# Shaping a minibinder against a Curtobacterium NUDIX protein

The surface this binder covers is made mostly of loops, with a short stretch of strand and a little helix alongside. It belongs to a NUDIX domain-containing protein from an unclassified Curtobacterium, and the binder is a helical miniprotein of 72 residues.

Target sequence: MRIRSAAVVVRDESLLVIDRLKNGRHYCVLPGGGVEEGESLREACQRELREETGLDASIGDLLDVPVDSAVPAAYFVAQVRPGPFLLGGLEVDRASELNQYEPRWVKVGLLAHIPLVPEAAREAVKLVLEAHR

Starting binder sequence: MEEKIKEKFQKIQRKVLRLVDKGLIKPLKVFDLYYKMIQLIEEGIDDEEEVEEAFKIINKLLDIIKEAEKRQ

Here is the predicted structure of the unmutated complex.
Amino acid sequence: MRIRSAAVVVRDESLLVIDRLKNGRHYCVLPGGGVEEGESLREACQRELREETGLDASIGDLLDVPVDSAVPAAYFVAQVRPGPFLLGGLEVDRASELNQYEPRWVKVGLLAHIPLVPEAAREAVKLVLEAHR
Amino acid sequence: MEEKIKEKFQKIQRKVLRLVDKGLIKPLKVFDLYYKMIQLIEEGIDDEEEVEEAFKIINKLLDIIKEAEKRQ
């Protein structure tokens, strides 16, 4: 029962996503997770991004995204330093057989072909991509 | 009526999120209200009692916003 905080990271014409396999379903989400007690939205966003990818993020502006009634979430634009994903020790320890995930970069031109959810996440990505044009 | 409630809730959530980001509202203060409204919407807001409950949640959120704005 937590508000989620998630990041839109676009770098080198690619979007950072987390591939999920849950109950036999493959889908993609933005890096992020639930806000913990005593934590700001920005602190949660940075913590989850580091836990899920191993990358250090600079969290920028809160995006003005229409709120989806299904999962309330804050969306931030964010930037990361280039580097390999360091998901081994941190993400493997948290993964379960029912909830496996892997970070990756997806070319922005291919976003229509990936199952990015929820719709609010797609709206957040649109806002960032429109601002870069 | 349900669409009017959803539209109002969406506008309120945007404002609440900005105030939370500024540190003027603690996230836990609004979590329960958000989940109660989401459950109402998922079950459908059809009868007068459900409409009244939805507006009670909206009014509680508006009060939280008003108090937070006084501290800006």
């Amino acid at each position: 029962m937590r508000i989620r905080s998630a990041a839109v990271v676009v770098r080198d014409e690619s979007l950072l996503v987390i591939d999920r396999l849950k109950n036999g379903r493959h889908y993609c989400v933005l890096p992020g997770g639930g806000v913990e007690e005593g934590e700001s939205l920005r602190e949660a966003c940075q913590r989850e991004l580091r836990e899920e990818t191993g990358l250090d993020a600079s969290i920028g502006d809160l995006l003005d995204v229409p709120v989806d009634s299904a999962v309330p979430a804050a969306y931030f634009v964010a930037q990361v330093r280039p580097g390999p994903f360091l998901l081994g020790g941190l993400e493997v320890d948290r993964a379960s057989e029912l909830n496996q995930y892997e970070p990756r970069w997806v070319k922005v031109g291919l976003l229509a072909h990936i199952p990015l959810v929820p719709e609010a996440a797609r709206e957040a990505v649109k806002l960032v991509l429109e601002a870069h044009r | 009526m349900e669409e009017k409630i959803k539209e109002k809730f969406q506008k309120i959530q945007r404002k609440v999120l900005r105030l939370v980001d500024k540190g003027l509202i603690k996230p836990l203060k609004v979590f329960d209200l958000y989940y109660k409204m989401i459950q109402l919407i998922e079950e459908g807001i059809d009868d007068e009692e459900e409409v009244e409950e939805a507006f009670k949640i909206i009014n509680k959120l508006l009060d939280i916003i008003k108090e937070a704005e006084k501290r800006q």

All structures and outcomes here are computed, so experiments might tell a different story. Each round makes one or two swaps in the binder and compares the result with the current lead, which is at first the starting design.

1. What happens when tyrosine 35 goes to alanine and isoleucine 41 to leucine, both in the binder's second helix? The pair is predicted to be tolerated, and the current lead stays. Tyr35 rests against the target's Met1 and Arg2 and hydrogen bonds to the Arg2 backbone, whereas alanine reaches only Met1. Position 41 loses a faint contact with the target's Ser69. These lost contacts appear to count for little here.

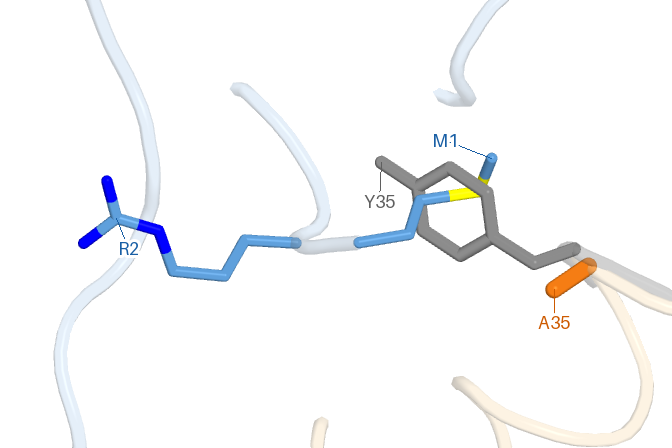
Tyrosine 35 to alanine is shown beside the target's Met1 and Arg2, with the old side chain gray, the new one orange and target residues blue. These views use one predicted model apiece and draw its polar contacts as dashes; a bond that most other predictions lack is treated as absent in the text.

2. How does the binder take aspartate 21 to proline together with phenylalanine 31 to asparagine? The modelled interaction gets much weaker. In the current lead, Asp21 on the first helix forms a salt bridge with the target's Arg42 and touches its Phe76, while Phe31 on the second lies against its Arg2 and Ile3. The variant cannot be placed reliably. Proline removes the charge and tends to disrupt helices, but either swap could be responsible.

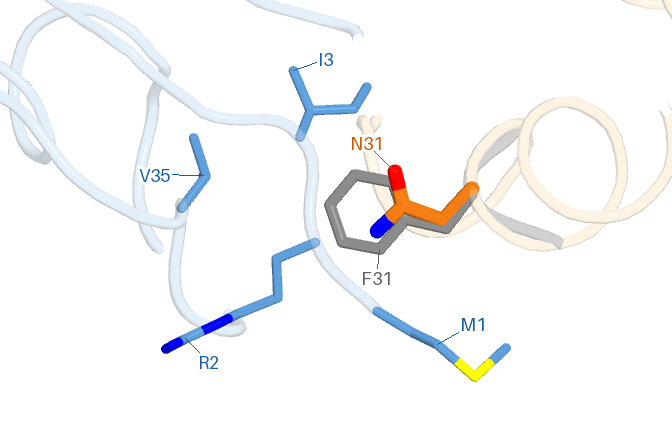
Phenylalanine 31 to asparagine is overlaid on the earlier pose, near the target's Met1, Arg2, Ile3 and Val35.

3. What does isoleucine 38 to methionine do in the second helix? It is expected neither to help nor to hurt, and is not kept. Isoleucine touches the target's Pro72, and the longer, more flexible methionine also reaches Ser69 and Ala70. Touching more of a loop does not necessarily improve a design.

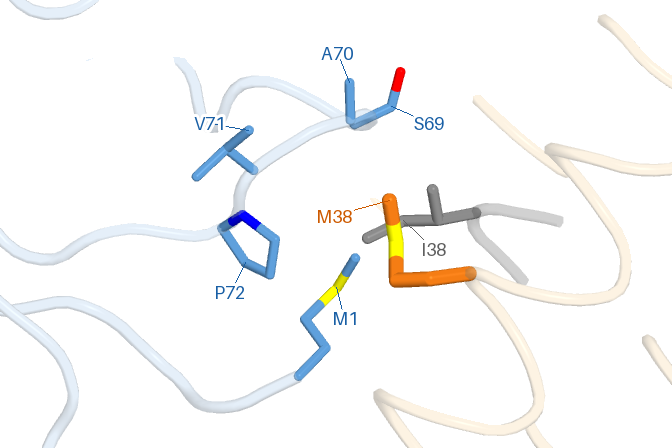
Isoleucine 38 to methionine appears with the target's Met1, Ser69, Ala70, Val71 and Pro72.

4. What follows from valine 20 to glutamate with tyrosine 35 to histidine? This combination is predicted to be damaging. Val20 normally sits against the target's Leu41, and Tyr35 against its Met1 and Arg2, but the variant's contacts are uncertain. A charge beside a greasy leucine is a plausible cause, although histidine may contribute.

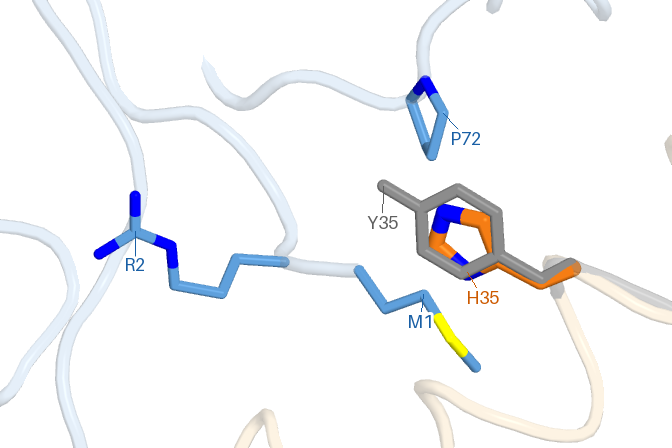
Tyrosine 35 to histidine is laid onto the earlier pose beside the target's Met1, Arg2 and Pro72.

5. And valine 20 to glycine on its own? The swap is expected to hurt badly, and it leaves the binder without a dependable placement. Glycine has no side chain to offer the target's Leu41 and also makes helices floppier, so both lost contact and a less stable first helix may be involved.

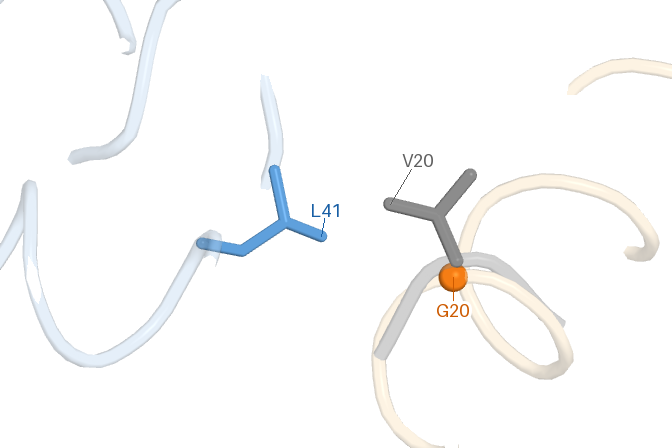
Valine 20 to glycine is overlaid on the earlier pose next to the target's Leu41.

6. How does phenylalanine 31 to glutamate fare? The modelled interaction gets much stronger, and this variant becomes the current lead. Glutamate keeps the ring's contacts with the target's Arg2 and Ile3, adds Met1, and forms a hydrogen bond to the Ile3 backbone. A carboxylate can accept a bond from an exposed backbone amide in a way phenylalanine cannot, which probably explains the gain.

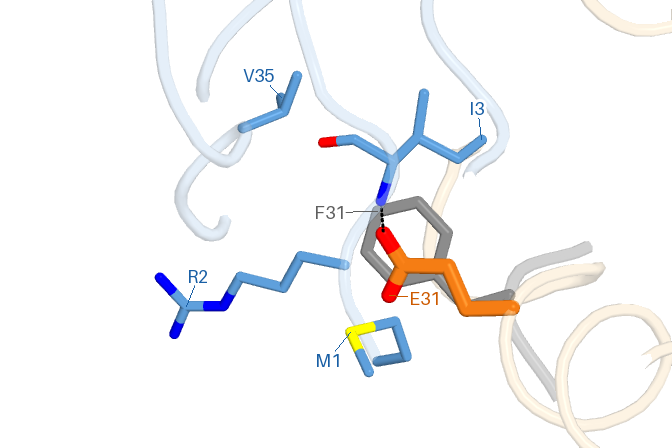
Phenylalanine 31 to glutamate is shown with the target's Met1, Arg2, Ile3 and Val35.

7. Does isoleucine 41 to leucine matter by itself? It is predicted to be tolerated, with no real gain, so the current lead stands. Neither side chain makes a lasting contact with the target, and the two are alike in size and greasiness.

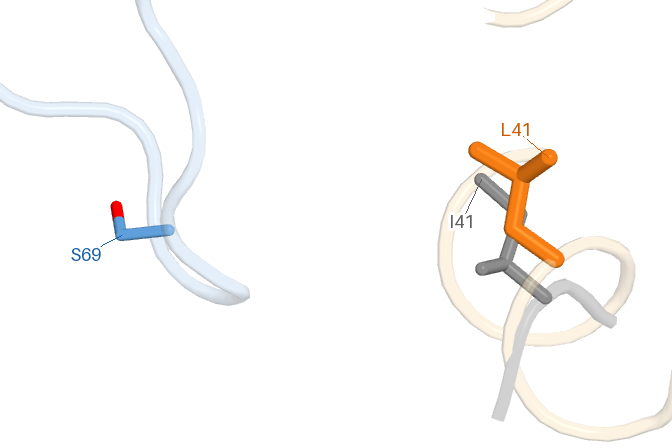
Isoleucine 41 to leucine appears with the target's Ser69.

8. What about isoleucine 58 to leucine, in the third helix? The modelled interaction stays about the same, and the swap is set aside. Neither residue steadily touches the target. Elsewhere, the binder's Leu28 loses its contact with the target's Glu37 at no apparent cost.

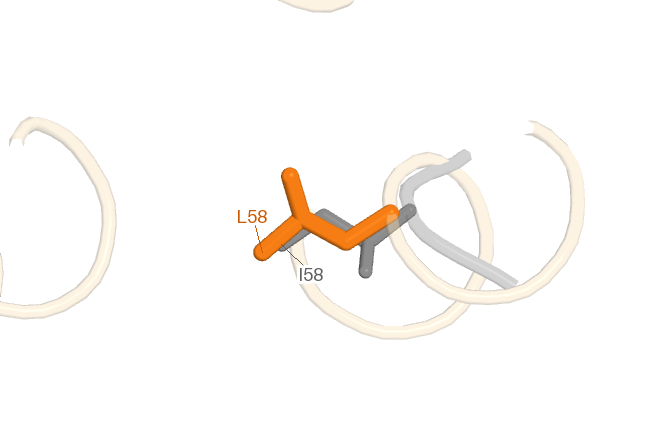
Isoleucine 58 to leucine is shown with no target residue near enough to draw.

9. What comes of changing glutamate 31 to threonine? This swap is expected to hurt. Threonine still touches the target's Met1, but gives up Arg2, Ile3 and the backbone hydrogen bond. Polarity alone seems insufficient here, and glutamate's reach or charge probably matters.

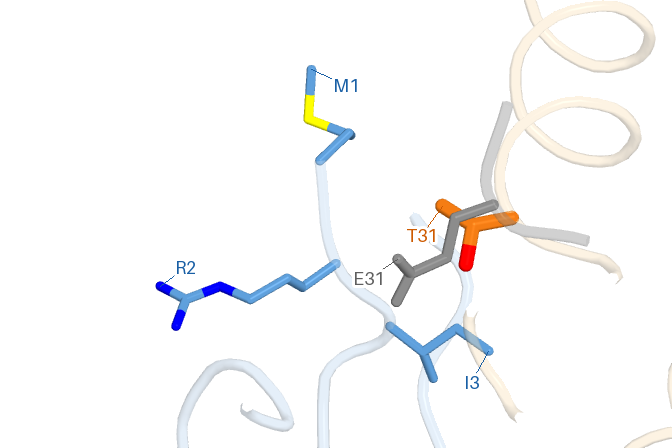
Glutamate 31 to threonine is drawn beside the target's Met1, Arg2 and Ile3.

10. How do aspartate 21 to leucine and glutamate 31 to isoleucine work out together? They are predicted to be severely damaging, and no trustworthy arrangement of the complex emerges. Hydrocarbon side chains can make neither the salt bridge to the target's Arg42 nor the hydrogen bond to its Ile3 backbone. Both losses may matter, but their shares cannot be separated.

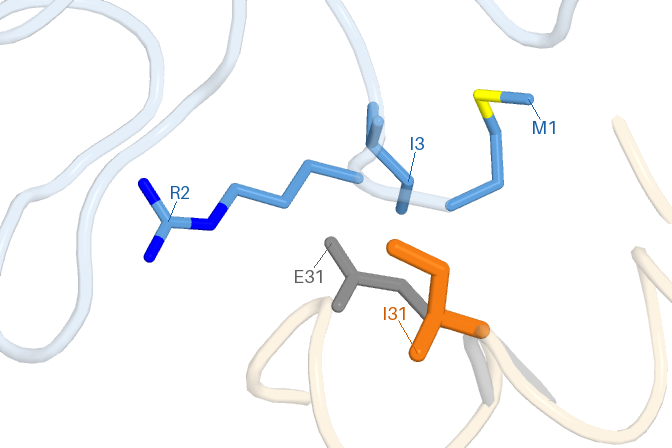
Glutamate 31 to isoleucine is laid onto the earlier pose near the target's Met1, Arg2 and Ile3.

11. What is the effect of leucine 17 to methionine with tyrosine 35 to leucine? The modelled interaction gets far weaker. Leu17, on the first helix, lies over the target's strand residues Ala73 and Ala74. Methionine keeps Ala73 but trades Ala74 for Ile3 and Pro72. Position 35 touches the target's Met1 either way. A poorer fit over the strand is possible, though neither swap is tested alone.

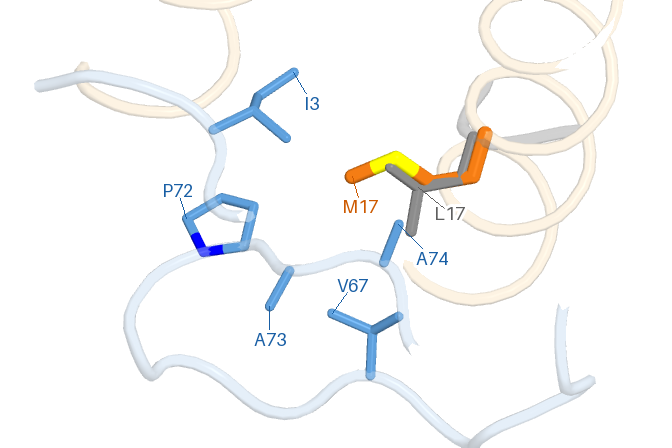
Leucine 17 to methionine appears among the target's Ile3, Val67, Pro72, Ala73 and Ala74.

12. Where do arginine 18 to aspartate and glutamate 31 to phenylalanine take the design? They are expected to hurt greatly, and the binder's position becomes uncertain. Arg18 forms a salt bridge with the target's Asp64, which an aspartate would likely repel. However, phenylalanine undoes the large gain of round 6, so this result does not establish how much Arg18 matters.

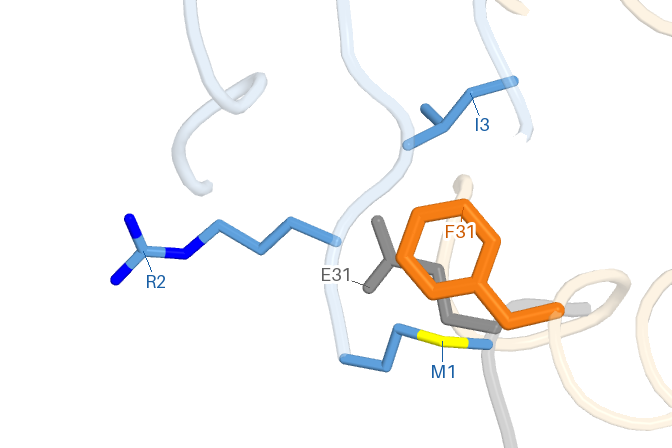
Glutamate 31 to phenylalanine is shown with the target's Met1, Arg2 and Ile3.

13. What if valine 20 goes to alanine and isoleucine 41 to leucine? The pair is predicted to be advantageous, and both swaps enter the current lead. Alanine retains valine's contact with the target's Leu41, while the binder's new leucine grazes the target's Ser69. The binder's Phe9 and Pro27 also gain contacts, with the target's Ser69 and Val35 respectively. Since the leucine swap alone changes little in round 7, alanine is the likelier contributor. It may let the binder settle closer while keeping the methyl group and helix stability that glycine lacks.

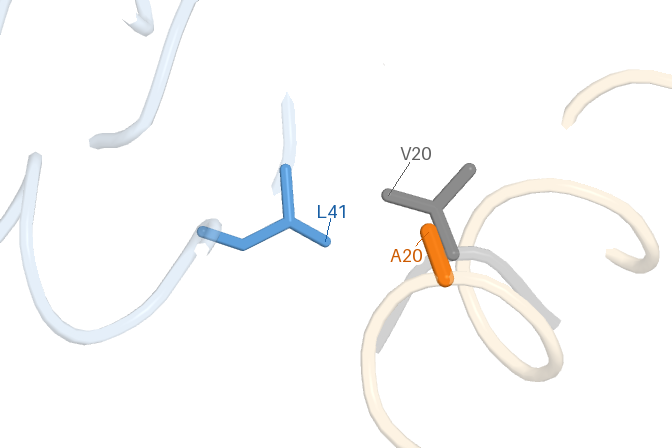
Valine 20 to alanine is drawn next to the target's Leu41.

14. How does the design respond to glutamine 13 to leucine and tyrosine 35 to phenylalanine? Its modelled interaction gets weaker. Position 13 still meets the target's Val67, and position 35 still meets its Met1. Both swaps remove polar groups, but the contacts do not explain the decline.

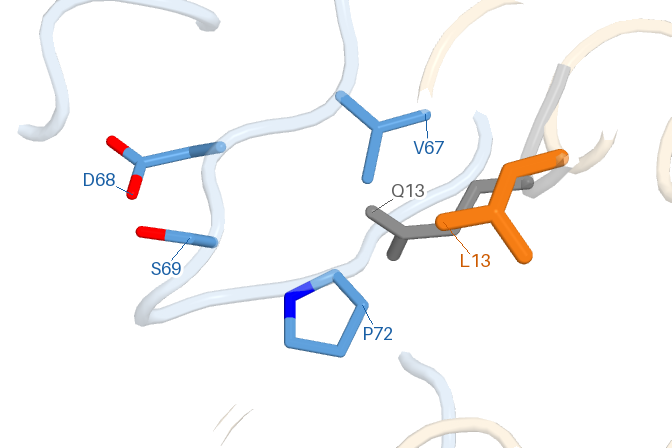
Glutamine 13 to leucine appears with the target's Val67, Asp68, Ser69 and Pro72.

15. What results from arginine 14 to lysine plus aspartate 21 to alanine? Together they are predicted to be damaging. Lysine preserves the salt bridge to the target's Asp64 and the contact with Val67. Alanine stays against the target's Leu62 and Phe76, but a backbone hydrogen bond replaces the salt bridge to Arg42. The binder's Ile38 also parts from the target's Ser69 and Pro72. The missing charge pair is a reasonable suspect, though it is not isolated.

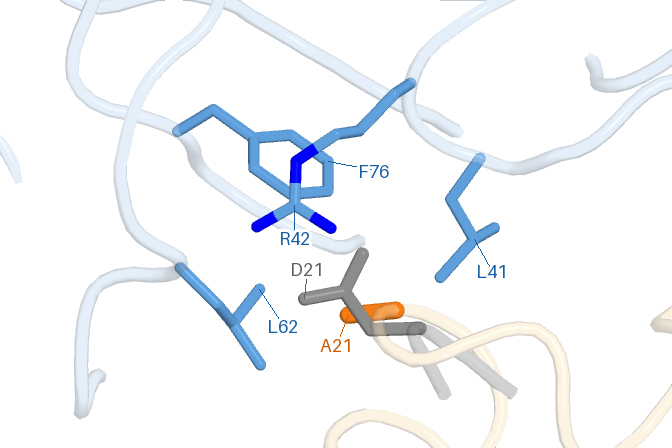
Aspartate 21 to alanine is shown among the target's Leu41, Arg42, Leu62 and Phe76.

16. What do glutamine 10 to glutamate and leucine 28 to serine bring? They are expected to help, and both are carried into the current lead. Gln10 hydrogen bonds to the backbone of the target's Val67, whereas glutamate lies against Val67 and Ser69. Leu28 leans on the target's Glu37, which serine only brushes. A small polar residue may suit that acidic neighbour better, but the contacts give no clear explanation, and neither swap can claim the credit.

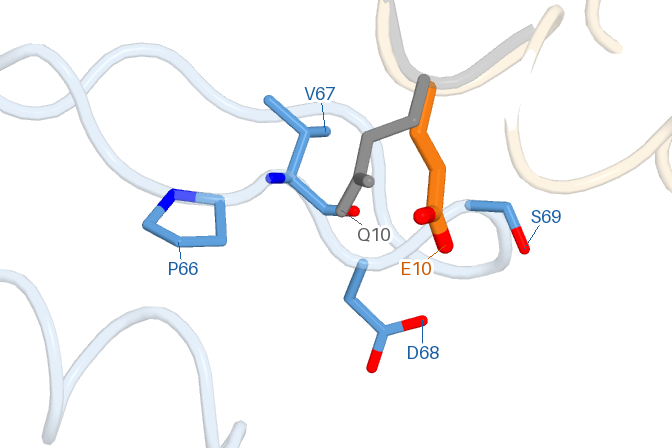
Glutamine 10 to glutamate is drawn beside the target's Pro66, Val67, Asp68 and Ser69.

17. How does proline 27 to tryptophan play out in the second helix? The modelled interaction gets much weaker. Proline lightly touches the target's Ile3, Val35 and Leu41, while tryptophan presses on Ile3. The binder's Tyr35 gains contact with the target's Arg2 and a bond to its Ile3 backbone. However, the binder's Phe9, Arg14 and Leu17 lose the target's Ser69, Val67 and Ala73 respectively. The bulky ring seems to lever the first helix out of position.

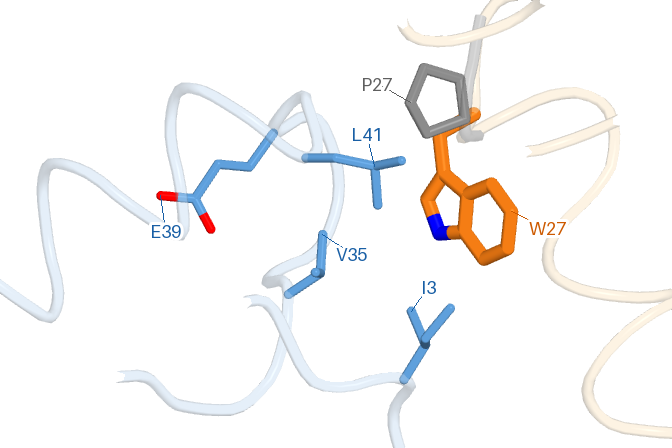
Proline 27 to tryptophan is shown with the old binder laid onto the new pose, near the target's Ile3, Val35, Glu39 and Leu41.

18. What happens with arginine 14 to valine and proline 27 to phenylalanine? The pair is predicted to be highly damaging, and the complex cannot be modelled with confidence. Valine cannot keep the salt bridge from Arg14 to the target's Asp64, and phenylalanine puts a large ring where proline only skims the surface. Either could account for the loss.

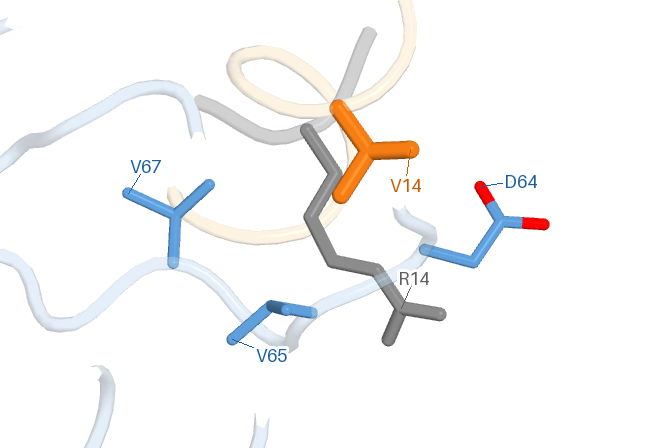
Arginine 14 to valine appears with the target's Asp64, Val65 and Val67.

The best design overall is the current lead from round 16, whose modelled interaction is far stronger than the starting design's and whose interface is confidently predicted. It carries glutamine 10 to glutamate, valine 20 to alanine, leucine 28 to serine, phenylalanine 31 to glutamate and isoleucine 41 to leucine.

Final binder sequence: MEEKIKEKFEKIQRKVLRLADKGLIKPSKVEDLYYKMIQLLEEGIDDEEEVEEAFKIINKLLDIIKEAEKRQ

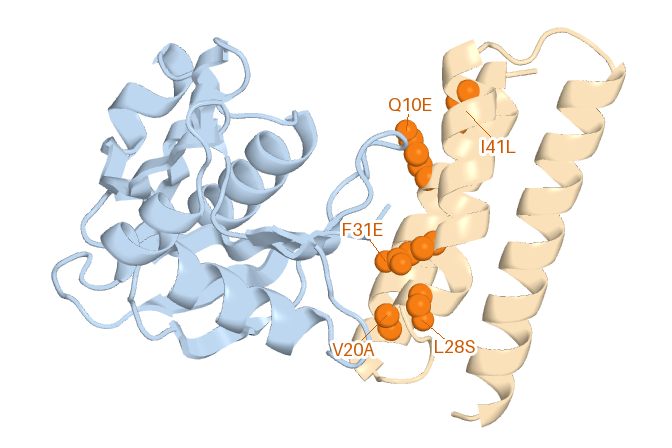
The whole final complex is shown with the target pale blue, the binder pale orange and the side chains that differ from the start as orange spheres.

For this target, the predictions most clearly favor glutamate at binder position 31, where it reaches the backbone of the target's Ile3. Further along the second helix, Tyr34, Tyr35 and Ile38 cover the target's Met1, Ile3, Ala70 and Pro72. There is some latitude here, since the starting design tolerates alanine at 35 or methionine at 38.

On the first helix, the predictions favor leucine at 17 over the target's Ala73 and Ala74, and a small, helix-friendly alanine at 20 against its Leu41. Complementary charges flank these, with aspartate at 21 facing the target's Arg42 and arginine at 14 facing its Asp64. The binder's Phe9, Glu10 and Gln13 line the target loop around Val67 and Ser69, and Glu10 is favored in company with serine at 28. Most of this evidence comes from paired swaps, so it is less certain for any single position.

The predictions argue against glycine at 20, bulky rings in place of proline at 27, and shorter or greasy residues at 31. Every variant that removes the charge at 14 or 21 also fares worse, although always alongside another swap. Exchanging isoleucine for leucine where it hardly meets the target, as at 41 or 58, is expected to do little on its own.